# Editing a nanobody against a helix-turn-helix regulator

The starting design was a nanobody modelled against a helix-turn-helix transcriptional regulator from Bacillota, possibly just one domain of it. It sat across a largely helical surface, touching it with all three CDR loops.

Target sequence: MIKNIAVPPGATIREQLENRGIPQKEFALRMGMSEKHISSLIGGYVKLDHNTALKLETVLGILAEFWDRFEYLYREQLKYQGESEGK

Starting nanobody: EVQLQASGGGLVQAGGSLRLSCAASGSINRIISAAWYRQSPGKERELVAKSTFEGINYADSVKGRFTISNDAAKNTVDLQMNSLKPEDTAVYYCNAEVFYLSGTRGVEENVWGQGTQVTVSS

Here is the predicted structure of the unmutated complex.
């Protein structure tokens, strides 16, 4: 069994902020969220719901459907890894 | 544009071992599945090993001898081939189903690597 570390959509958020030179504090303001919430989202600790996907599209220009699909794949991987390996 | 590169093929004596590696070039947000296929002269390409988040499947002819794994240090998907037989002689291809950001949208596609020749002499 190949054990892959599940990569959350937040990894792409972090990469976009770094590439664009946007500080996380400024990004939080544009998203209408606290810095703590943004940090949790980037780390994969909170679900990336559809409303968040729409905000990401507005702020980053990346379509909501990308975020929705990536979140789905991430959560599916976590589900199966938890069921089959106890983690 | 994602591309796969397979390497590690060569000539080896029967009973020997060989390790193939599959590396991706380009940015990938998620590898959905990874697989190794092989093709012998005059035969169709056949599945050797496939890994998904649900588990690993091996062709019956290689079970117990071949192991698919990832190499975190090299960031590759590898195929360890032990107890090689002349029947394992083939061109080996890696394949991955990938999800990645292209511009503003997500793309899902199957990508194939170039073949790497494995020749097992008796």
């Amino acid at each position: 069994m190949i054990k892959n570390i599940a990569v959350p959509p937040g990894a792409t958020i972090r990469e976009q902020l770094e590439n664009r030179g946007i500080p996380q504090k400024e990004f939080a303001l544009r998203m209408g969220m606290s810095e703590k919430h943004i940090s949790s989202l980037i780390g994969g600790y909170v679900k990336l719901d559809h409303n968040t996907a729409l905000k990401l599209e507005t702020v980053l220009g990346i379509l909501a459907e990308f975020w929705d699909r990536f979140e789905y794949l991430y959560r599916e991987q976590l589900k199966y890894q938890g069921e089959s390996e106890g983690k | 544009e994602v591309q796969l590169q397979a390497s590690g093929g060569g000539l080896v004596q029967a009973g020997g071992s060989l390790r193939l590696s599959c590396a991706a070039s380009g940015s990938i947000n998620r590898i959905i599945s990874a697989a190794w296929y092989r093709q012998s002269p005059g035969k169709e390409r056949e599945l050797v090993a496939k890994s998904t988040f649900e588990g690993i499947n091996y062709a019956d002819s290689v079970k117990g001898r071949f192991t698919i794994s990832n190499d975190a240090a090299k960031n590759t998907v590898d195929l360890q081939m032990n107890s090689l037989k002349p029947e394992d002689t083939a061109v080996y291809y890696c394949n991955a189903e990938v999800f990645y950001l292209s511009g503003t949208r997500g793309v899902e596609e199957n990508v194939w690597g170039q073949g790497t020749q494995v020749t097992v002499s008796s």

Residues are numbered sequentially along each chain, without an antibody numbering scheme. Every structure here was computed, and each statement about binding is a prediction from those models, not a measurement.

In CDR1, the binder's Asn29, Arg30 and Ile32 met the target's Thr12, Phe66, Phe70, Leu73 and Gln77. CDR2 reached the target's Ile2 and Tyr80, while CDR3 ran from Gly61 to Leu73. Each mutant was compared with the parent sequence, meaning the best design up to that point.

## Phe99Lys

Lysine in place of Phe99 was expected to weaken the complex severely. The CDR3 phenylalanine had nestled against the target's Phe66, Arg69, Phe70 and Leu73, and the mutant could not be placed with confidence. A positive charge probably suited neither the oily patch nor the arginine beside it.

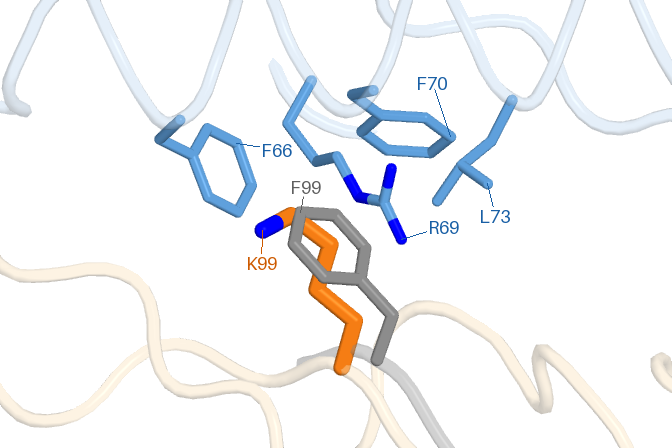
Phe99Lys near the target's Phe66, Arg69, Phe70 and Leu73, with the old side chain gray, the new one orange and target residues blue. Throughout, dashed lines are the polar contacts of just the one model drawn; a bond that most other predictions lack is treated as absent in the text.

## Leu101Ile

With isoleucine in place of Leu101, the predicted effect on affinity was detrimental. Both CDR3 side chains touched the target's Ile62 and Phe66, and the binder's Arg105 even gained a salt bridge to Glu65. The contacts did not explain the loss, though isoleucine's branch near the backbone may have fitted less comfortably.

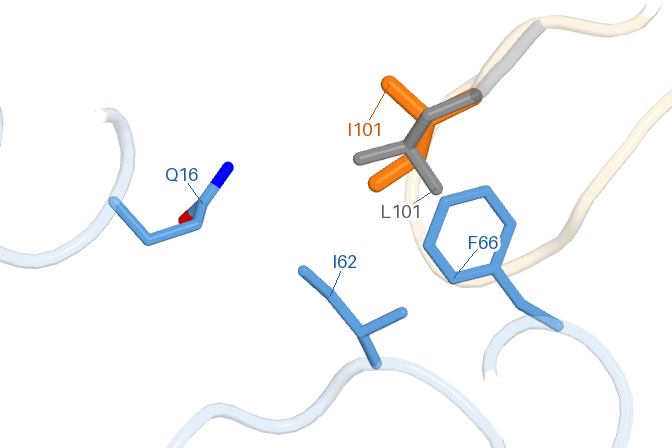
Leu101Ile beside the target's Gln16, Ile62 and Phe66.

## Arg30Asn and Thr104Asn

With asparagine in place of both Arg30 and Thr104, computed affinity came out ahead of the parent sequence. In CDR1, Asn30 still touched the target's Leu73 and hydrogen-bonded to Gln77, but no longer lay against the latter. In CDR3, Asn104 kept a backbone hydrogen bond to the target's Leu63 and shifted its packing there from Gly61. Neither edit could be credited alone, and both were carried forward.

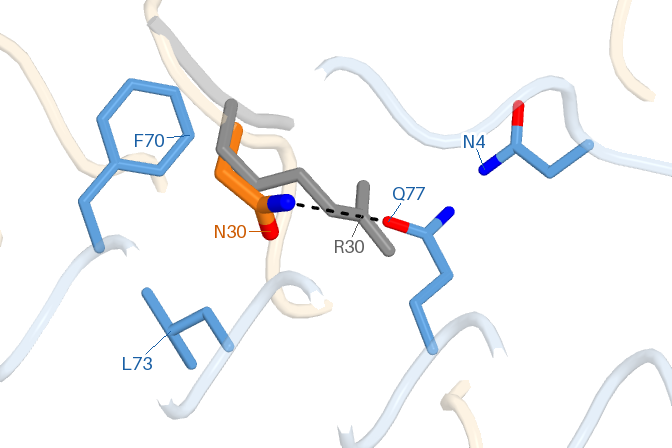
Arg30Asn with the target's Asn4, Phe70, Leu73 and Gln77.

## Phe53Tyr and Glu54Asp

The mutant with tyrosine in place of Phe53 and aspartate in place of Glu54 was predicted to bind much like the parent sequence. The CDR2 ring moved from the target's Tyr80 to Glu76 and Gln77, while the shorter Asp54 lost a backbone hydrogen bond to Tyr80. Gains and losses may have cancelled, and the pair was dropped.

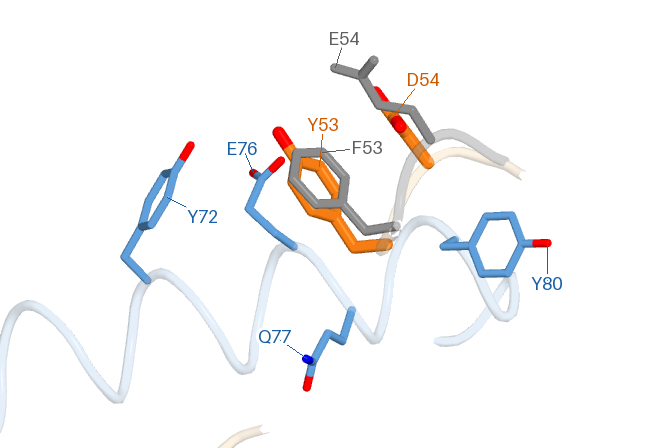
Phe53Tyr and Glu54Asp near the target's Tyr72, Glu76, Gln77 and Tyr80.

## Ile56Leu and Tyr100Asn

Given leucine in place of Ile56 and asparagine in place of Tyr100, the binder was expected to engage the target less readily. Both positions only grazed the target, before and after. Elsewhere, the binder's Asn29 lost contact with Phe66 and its Val77 gained contact with Ile2, so the cost may have been indirect.

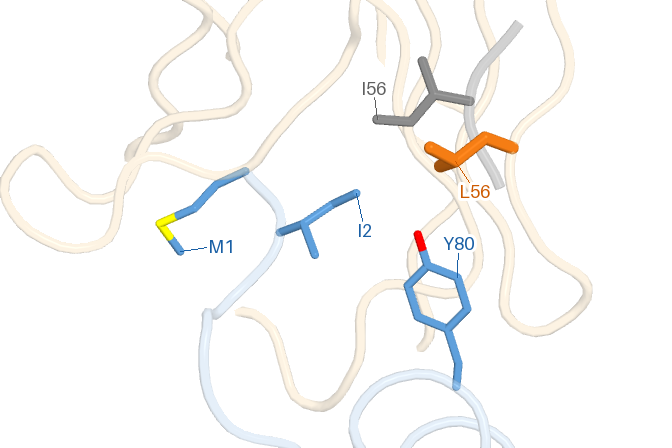
Ile56Leu near the target's Met1, Ile2 and Tyr80.

## Phe99Pro and Arg105Glu

After proline in place of Phe99 and glutamate in place of Arg105, predicted binding fell sharply. No reliable pose emerged. Arg105 had only brushed the target's Leu63 and Phe66, so the lost ring was the likelier cause, as with lysine earlier, although the charge reversal could have contributed.

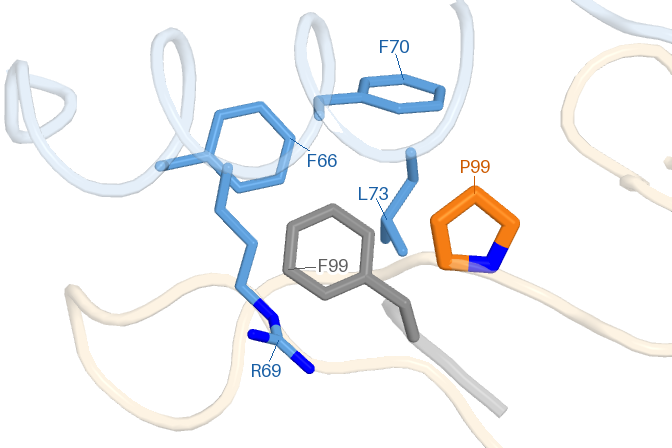
Phe99Pro against the target's Phe66, Arg69, Phe70 and Leu73.

## Asn30Ile

Isoleucine in place of Asn30 was expected to strengthen the complex. It gave up the hydrogen bond to the target's Gln77, kept Leu73 and added Phe70. Covering these hydrophobic side chains with another was apparently worth more than the polar bond. Ile30 joined the parent sequence.

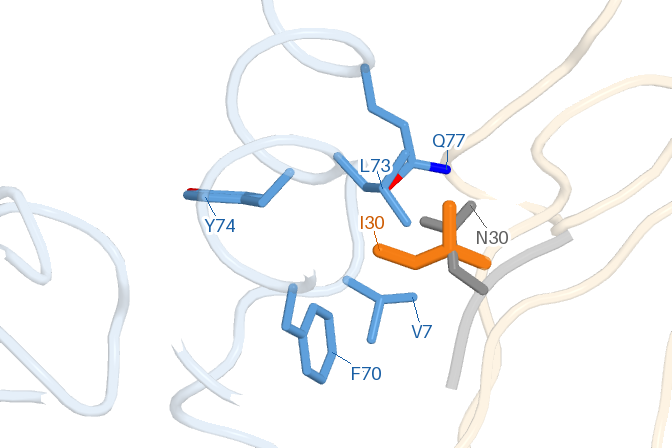
Asn30Ile among the target's Val7, Phe70, Leu73, Tyr74 and Gln77.

## Asn29Leu

For leucine in place of Asn29, no real effect on affinity was expected. In this parent's model, the CDR1 asparagine only skimmed the target's Val7. Leucine reached Phe66 and Phe70, while the binder's Ile56 and Ile68 picked up Met1 and Ile2. Why the extra packing brought no gain was unclear, and Asn29 stayed.

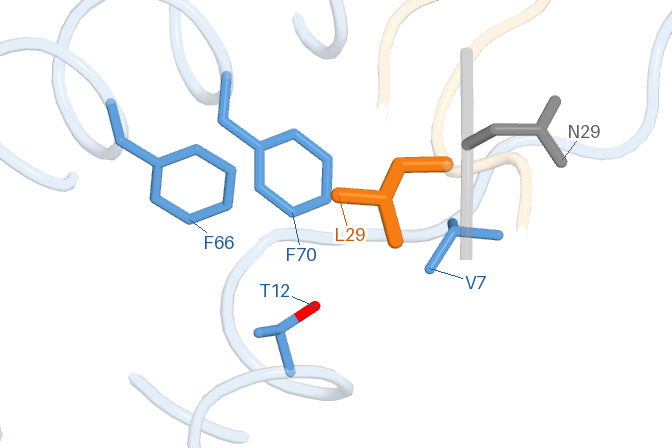
Asn29Leu with the target's Val7, Thr12, Phe66 and Phe70.

## Asn104Ser

With serine in place of Asn104, modelled affinity came out about even. The hydrogen bond to the target's Leu63 survived, as one would expect of a bond between two backbones. The parent sequence kept its asparagine.

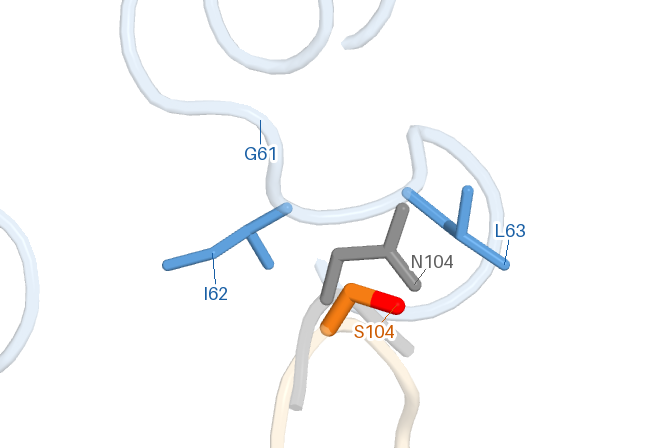
Asn104Ser alongside the target's Gly61, Ile62 and Leu63.

## Asn29Ile and Ile30Gln

The mutant with isoleucine in place of Asn29 and glutamine in place of Ile30 was predicted to bind worse than the parent sequence. Ile29 made only glancing contact with the target's Val7 and Phe70. Gln30 still touched Phe70 and Leu73 and added a hydrogen bond to Val7's backbone. A polar amide may have been a poorer cover for that patch, but the edits were not tested separately.

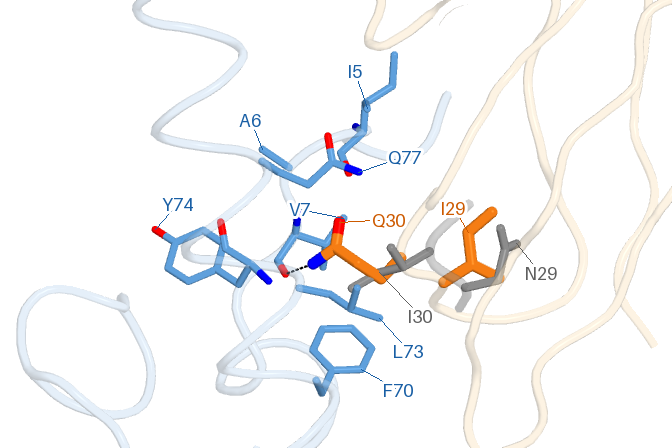
Asn29Ile and Ile30Gln near the target's Val7, Phe70, Leu73 and Gln77.

## Phe53Met, Leu101Tyr and Glu108Arg

With methionine in place of Phe53, tyrosine in place of Leu101 and arginine in place of Glu108, the binder was expected to attach far less readily. Met53 added the target's Tyr80 to Glu76 and Gln77, Tyr101 kept leucine's partners while hydrogen-bonding to Gln16, and CDR1 gained contacts too. However, CDR3's salt bridge from Glu108 to the target's Arg69 vanished. Like charges facing each other were a plausible, unisolated cause.

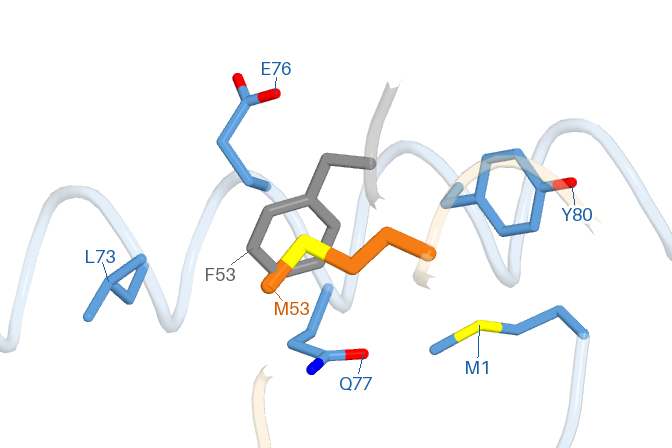
Phe53Met near the target's Leu73, Glu76, Gln77 and Tyr80.

## Ile30Arg and Asn104Tyr

After arginine in place of Ile30 and tyrosine in place of Asn104, predicted binding was reduced. Arg30 recovered its contacts with the target's Gln77 but left Phe70, while Tyr104 kept the backbone bond to Leu63 and leaned on that residue. This fitted a hydrophobic preference at position 30, though the pose also shifted, blurring the cause.

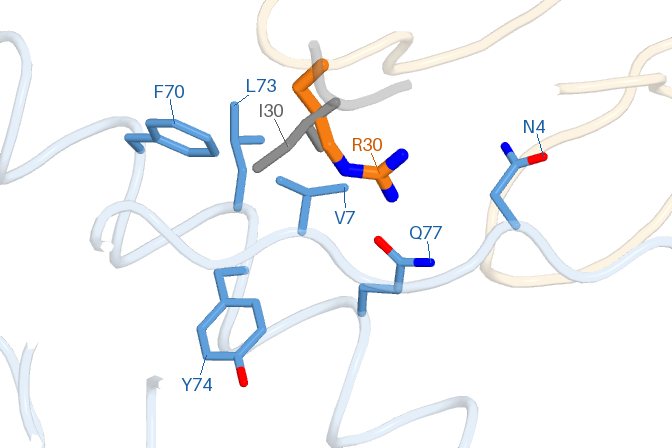
Ile30Arg with the target's Phe70, Leu73, Tyr74 and Gln77.

## Arg105Thr

Threonine in place of Arg105 was expected to leave the complex about as stable as before. It kept CDR3's contact with the target's Leu63 and added a hydrogen bond to Glu65. The positive charge seemed dispensable, but the edit was not retained.

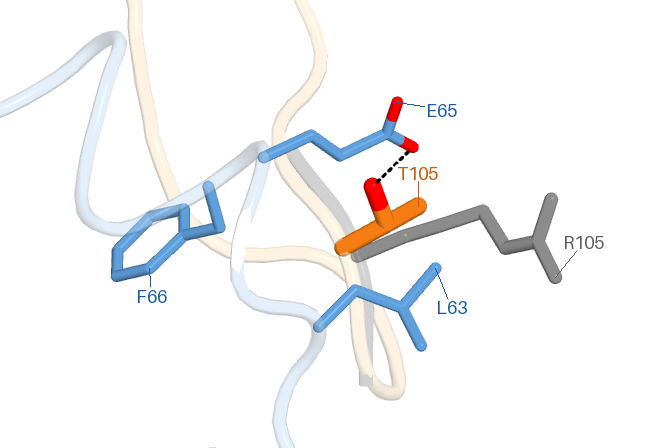
Arg105Thr beside the target's Leu63, Glu65 and Phe66.

## Ala34Met, Phe53Trp and Gly55Lys

With methionine in place of Ala34, tryptophan in place of Phe53 and lysine in place of Gly55, the predicted effect on affinity was beneficial. Phe53 had touched the target's Glu76 and Gln77, and the broader tryptophan also spanned Ile2, Leu73 and Tyr80. Met34 and Lys55, at positions previously without steady contact, just brushed Ile2 and Met1.

The binder's Ile56 also settled onto Met1, and its framework Asn70 hydrogen-bonded to the target's Asn4 and the backbone of Lys3. Tryptophan may have helped tie the target's N-terminus to the helical face, but its share was not isolated. All three edits were carried forward.

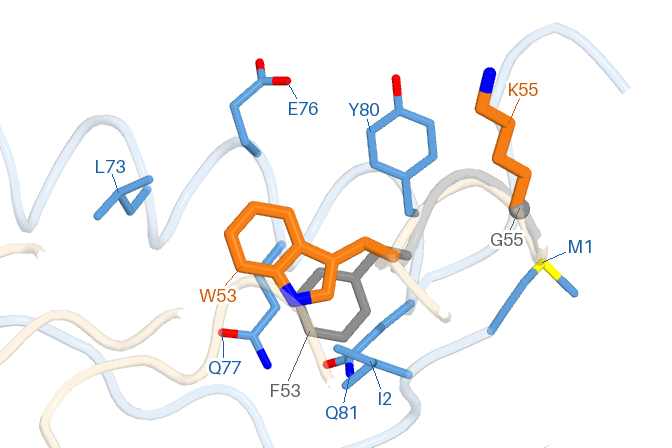
Phe53Trp and Gly55Lys near the target's Met1, Ile2, Leu73, Glu76, Gln77 and Tyr80, with the old binder laid onto the new pose.

## Asn104Phe and Gly106Ala

With phenylalanine in place of Asn104 and alanine in place of Gly106, computed affinity came out level with the parent sequence. Phe104 kept the backbone bond to the target's Leu63 and added Gly61 and Ile62, while Ala106 sat closer against Phe66. Extra packing at this edge of CDR3 apparently offered little, and neither edit stayed.

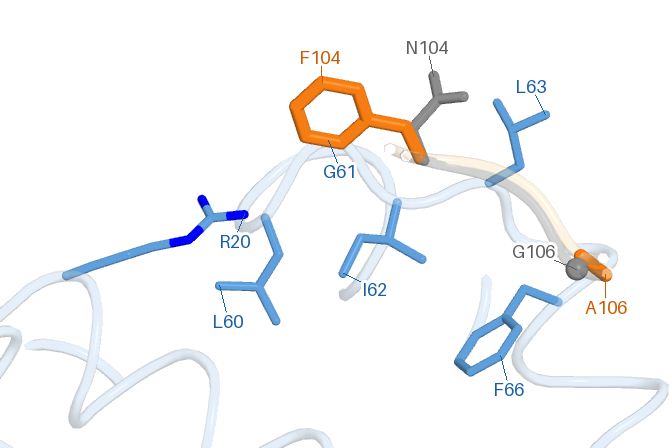
Asn104Phe and Gly106Ala by the target's Gly61, Ile62, Leu63 and Phe66.

## Ile31Trp, Trp53His and Glu54Val

The mutant with tryptophan in place of Ile31, histidine in place of Trp53 and valine in place of Glu54 was predicted to bind worse. Trp31 gained a backbone hydrogen bond to the target's Gln77, and Val54 stayed on Tyr80. But His53 retained only Gln77, and the binder's Asn70 and Ala72 lost their contacts with Asn4. The smaller ring was a reasonable suspect among the three edits.

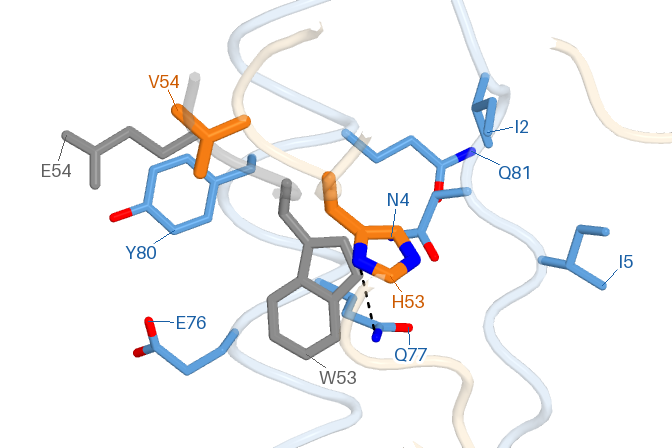
Trp53His and Glu54Val near the target's Ile2, Asn4, Glu76, Gln77 and Tyr80.

## Leu101Ile, Asn104Thr and Glu108Lys

Given isoleucine in place of Leu101, threonine in place of Asn104 and lysine in place of Glu108, the binder was expected to bind less readily. Ile101 kept leucine's partners, and Thr104 kept its backbone bond while touching the target's Gly61. Lys108 could not form the salt bridge to Arg69, although the binder's Gly106 gained a backbone hydrogen bond there. Ile101 had already been unfavorable alone, so the charge reversal could not take all the blame.

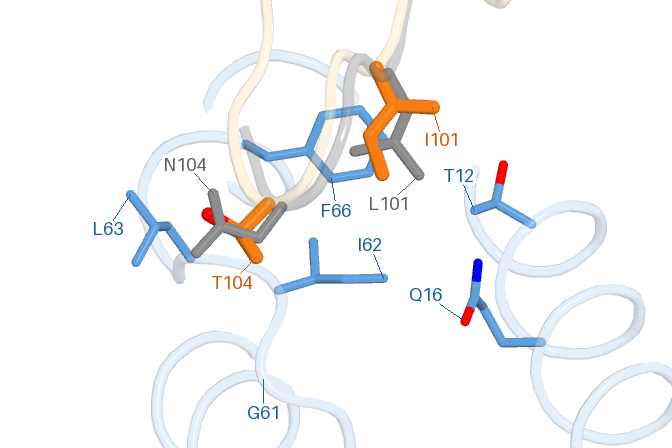
Leu101Ile and Asn104Thr with the target's Gly61, Ile62, Leu63 and Phe66.

## What this target wants from a binder

The best design carried Ile30, Met34, Trp53, Lys55 and Asn104. It had a confidently modelled interface and was predicted to bind far better than the starting nanobody.

Final sequence: EVQLQASGGGLVQAGGSLRLSCAASGSINIIISMAWYRQSPGKERELVAKSTWEKINYADSVKGRFTISNDAAKNTVDLQMNSLKPEDTAVYYCNAEVFYLSGNRGVEENVWGQGTQVTVSS

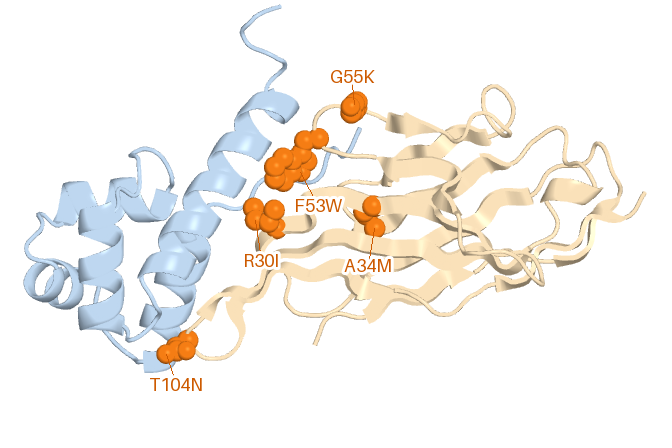
The final complex, with the target pale blue, the binder pale orange and side chains that differ from the start as orange spheres.

The predictions favor hydrophobic cover for the target's Phe66, Phe70 and Leu73, supplied by the binder's Phe99 and Ile30, with Leu101 reaching Ile62. They also favor, on evidence from combined edits, a broad aromatic ring at binder position 53, spanning the target's Ile2 to Tyr80, and an acid at 108 facing Arg69. Position 104 holds the target's Leu63 through its backbone and appears to accept varied side chains.

The models argue against lysine or proline at binder position 99, isoleucine at 101, polar residues at 30 and a positive charge at 108. Added contacts at 29, 104 and 105 brought no predicted gain on their own, so the hydrophobic patch and the salt bridge beside it deserve attention first.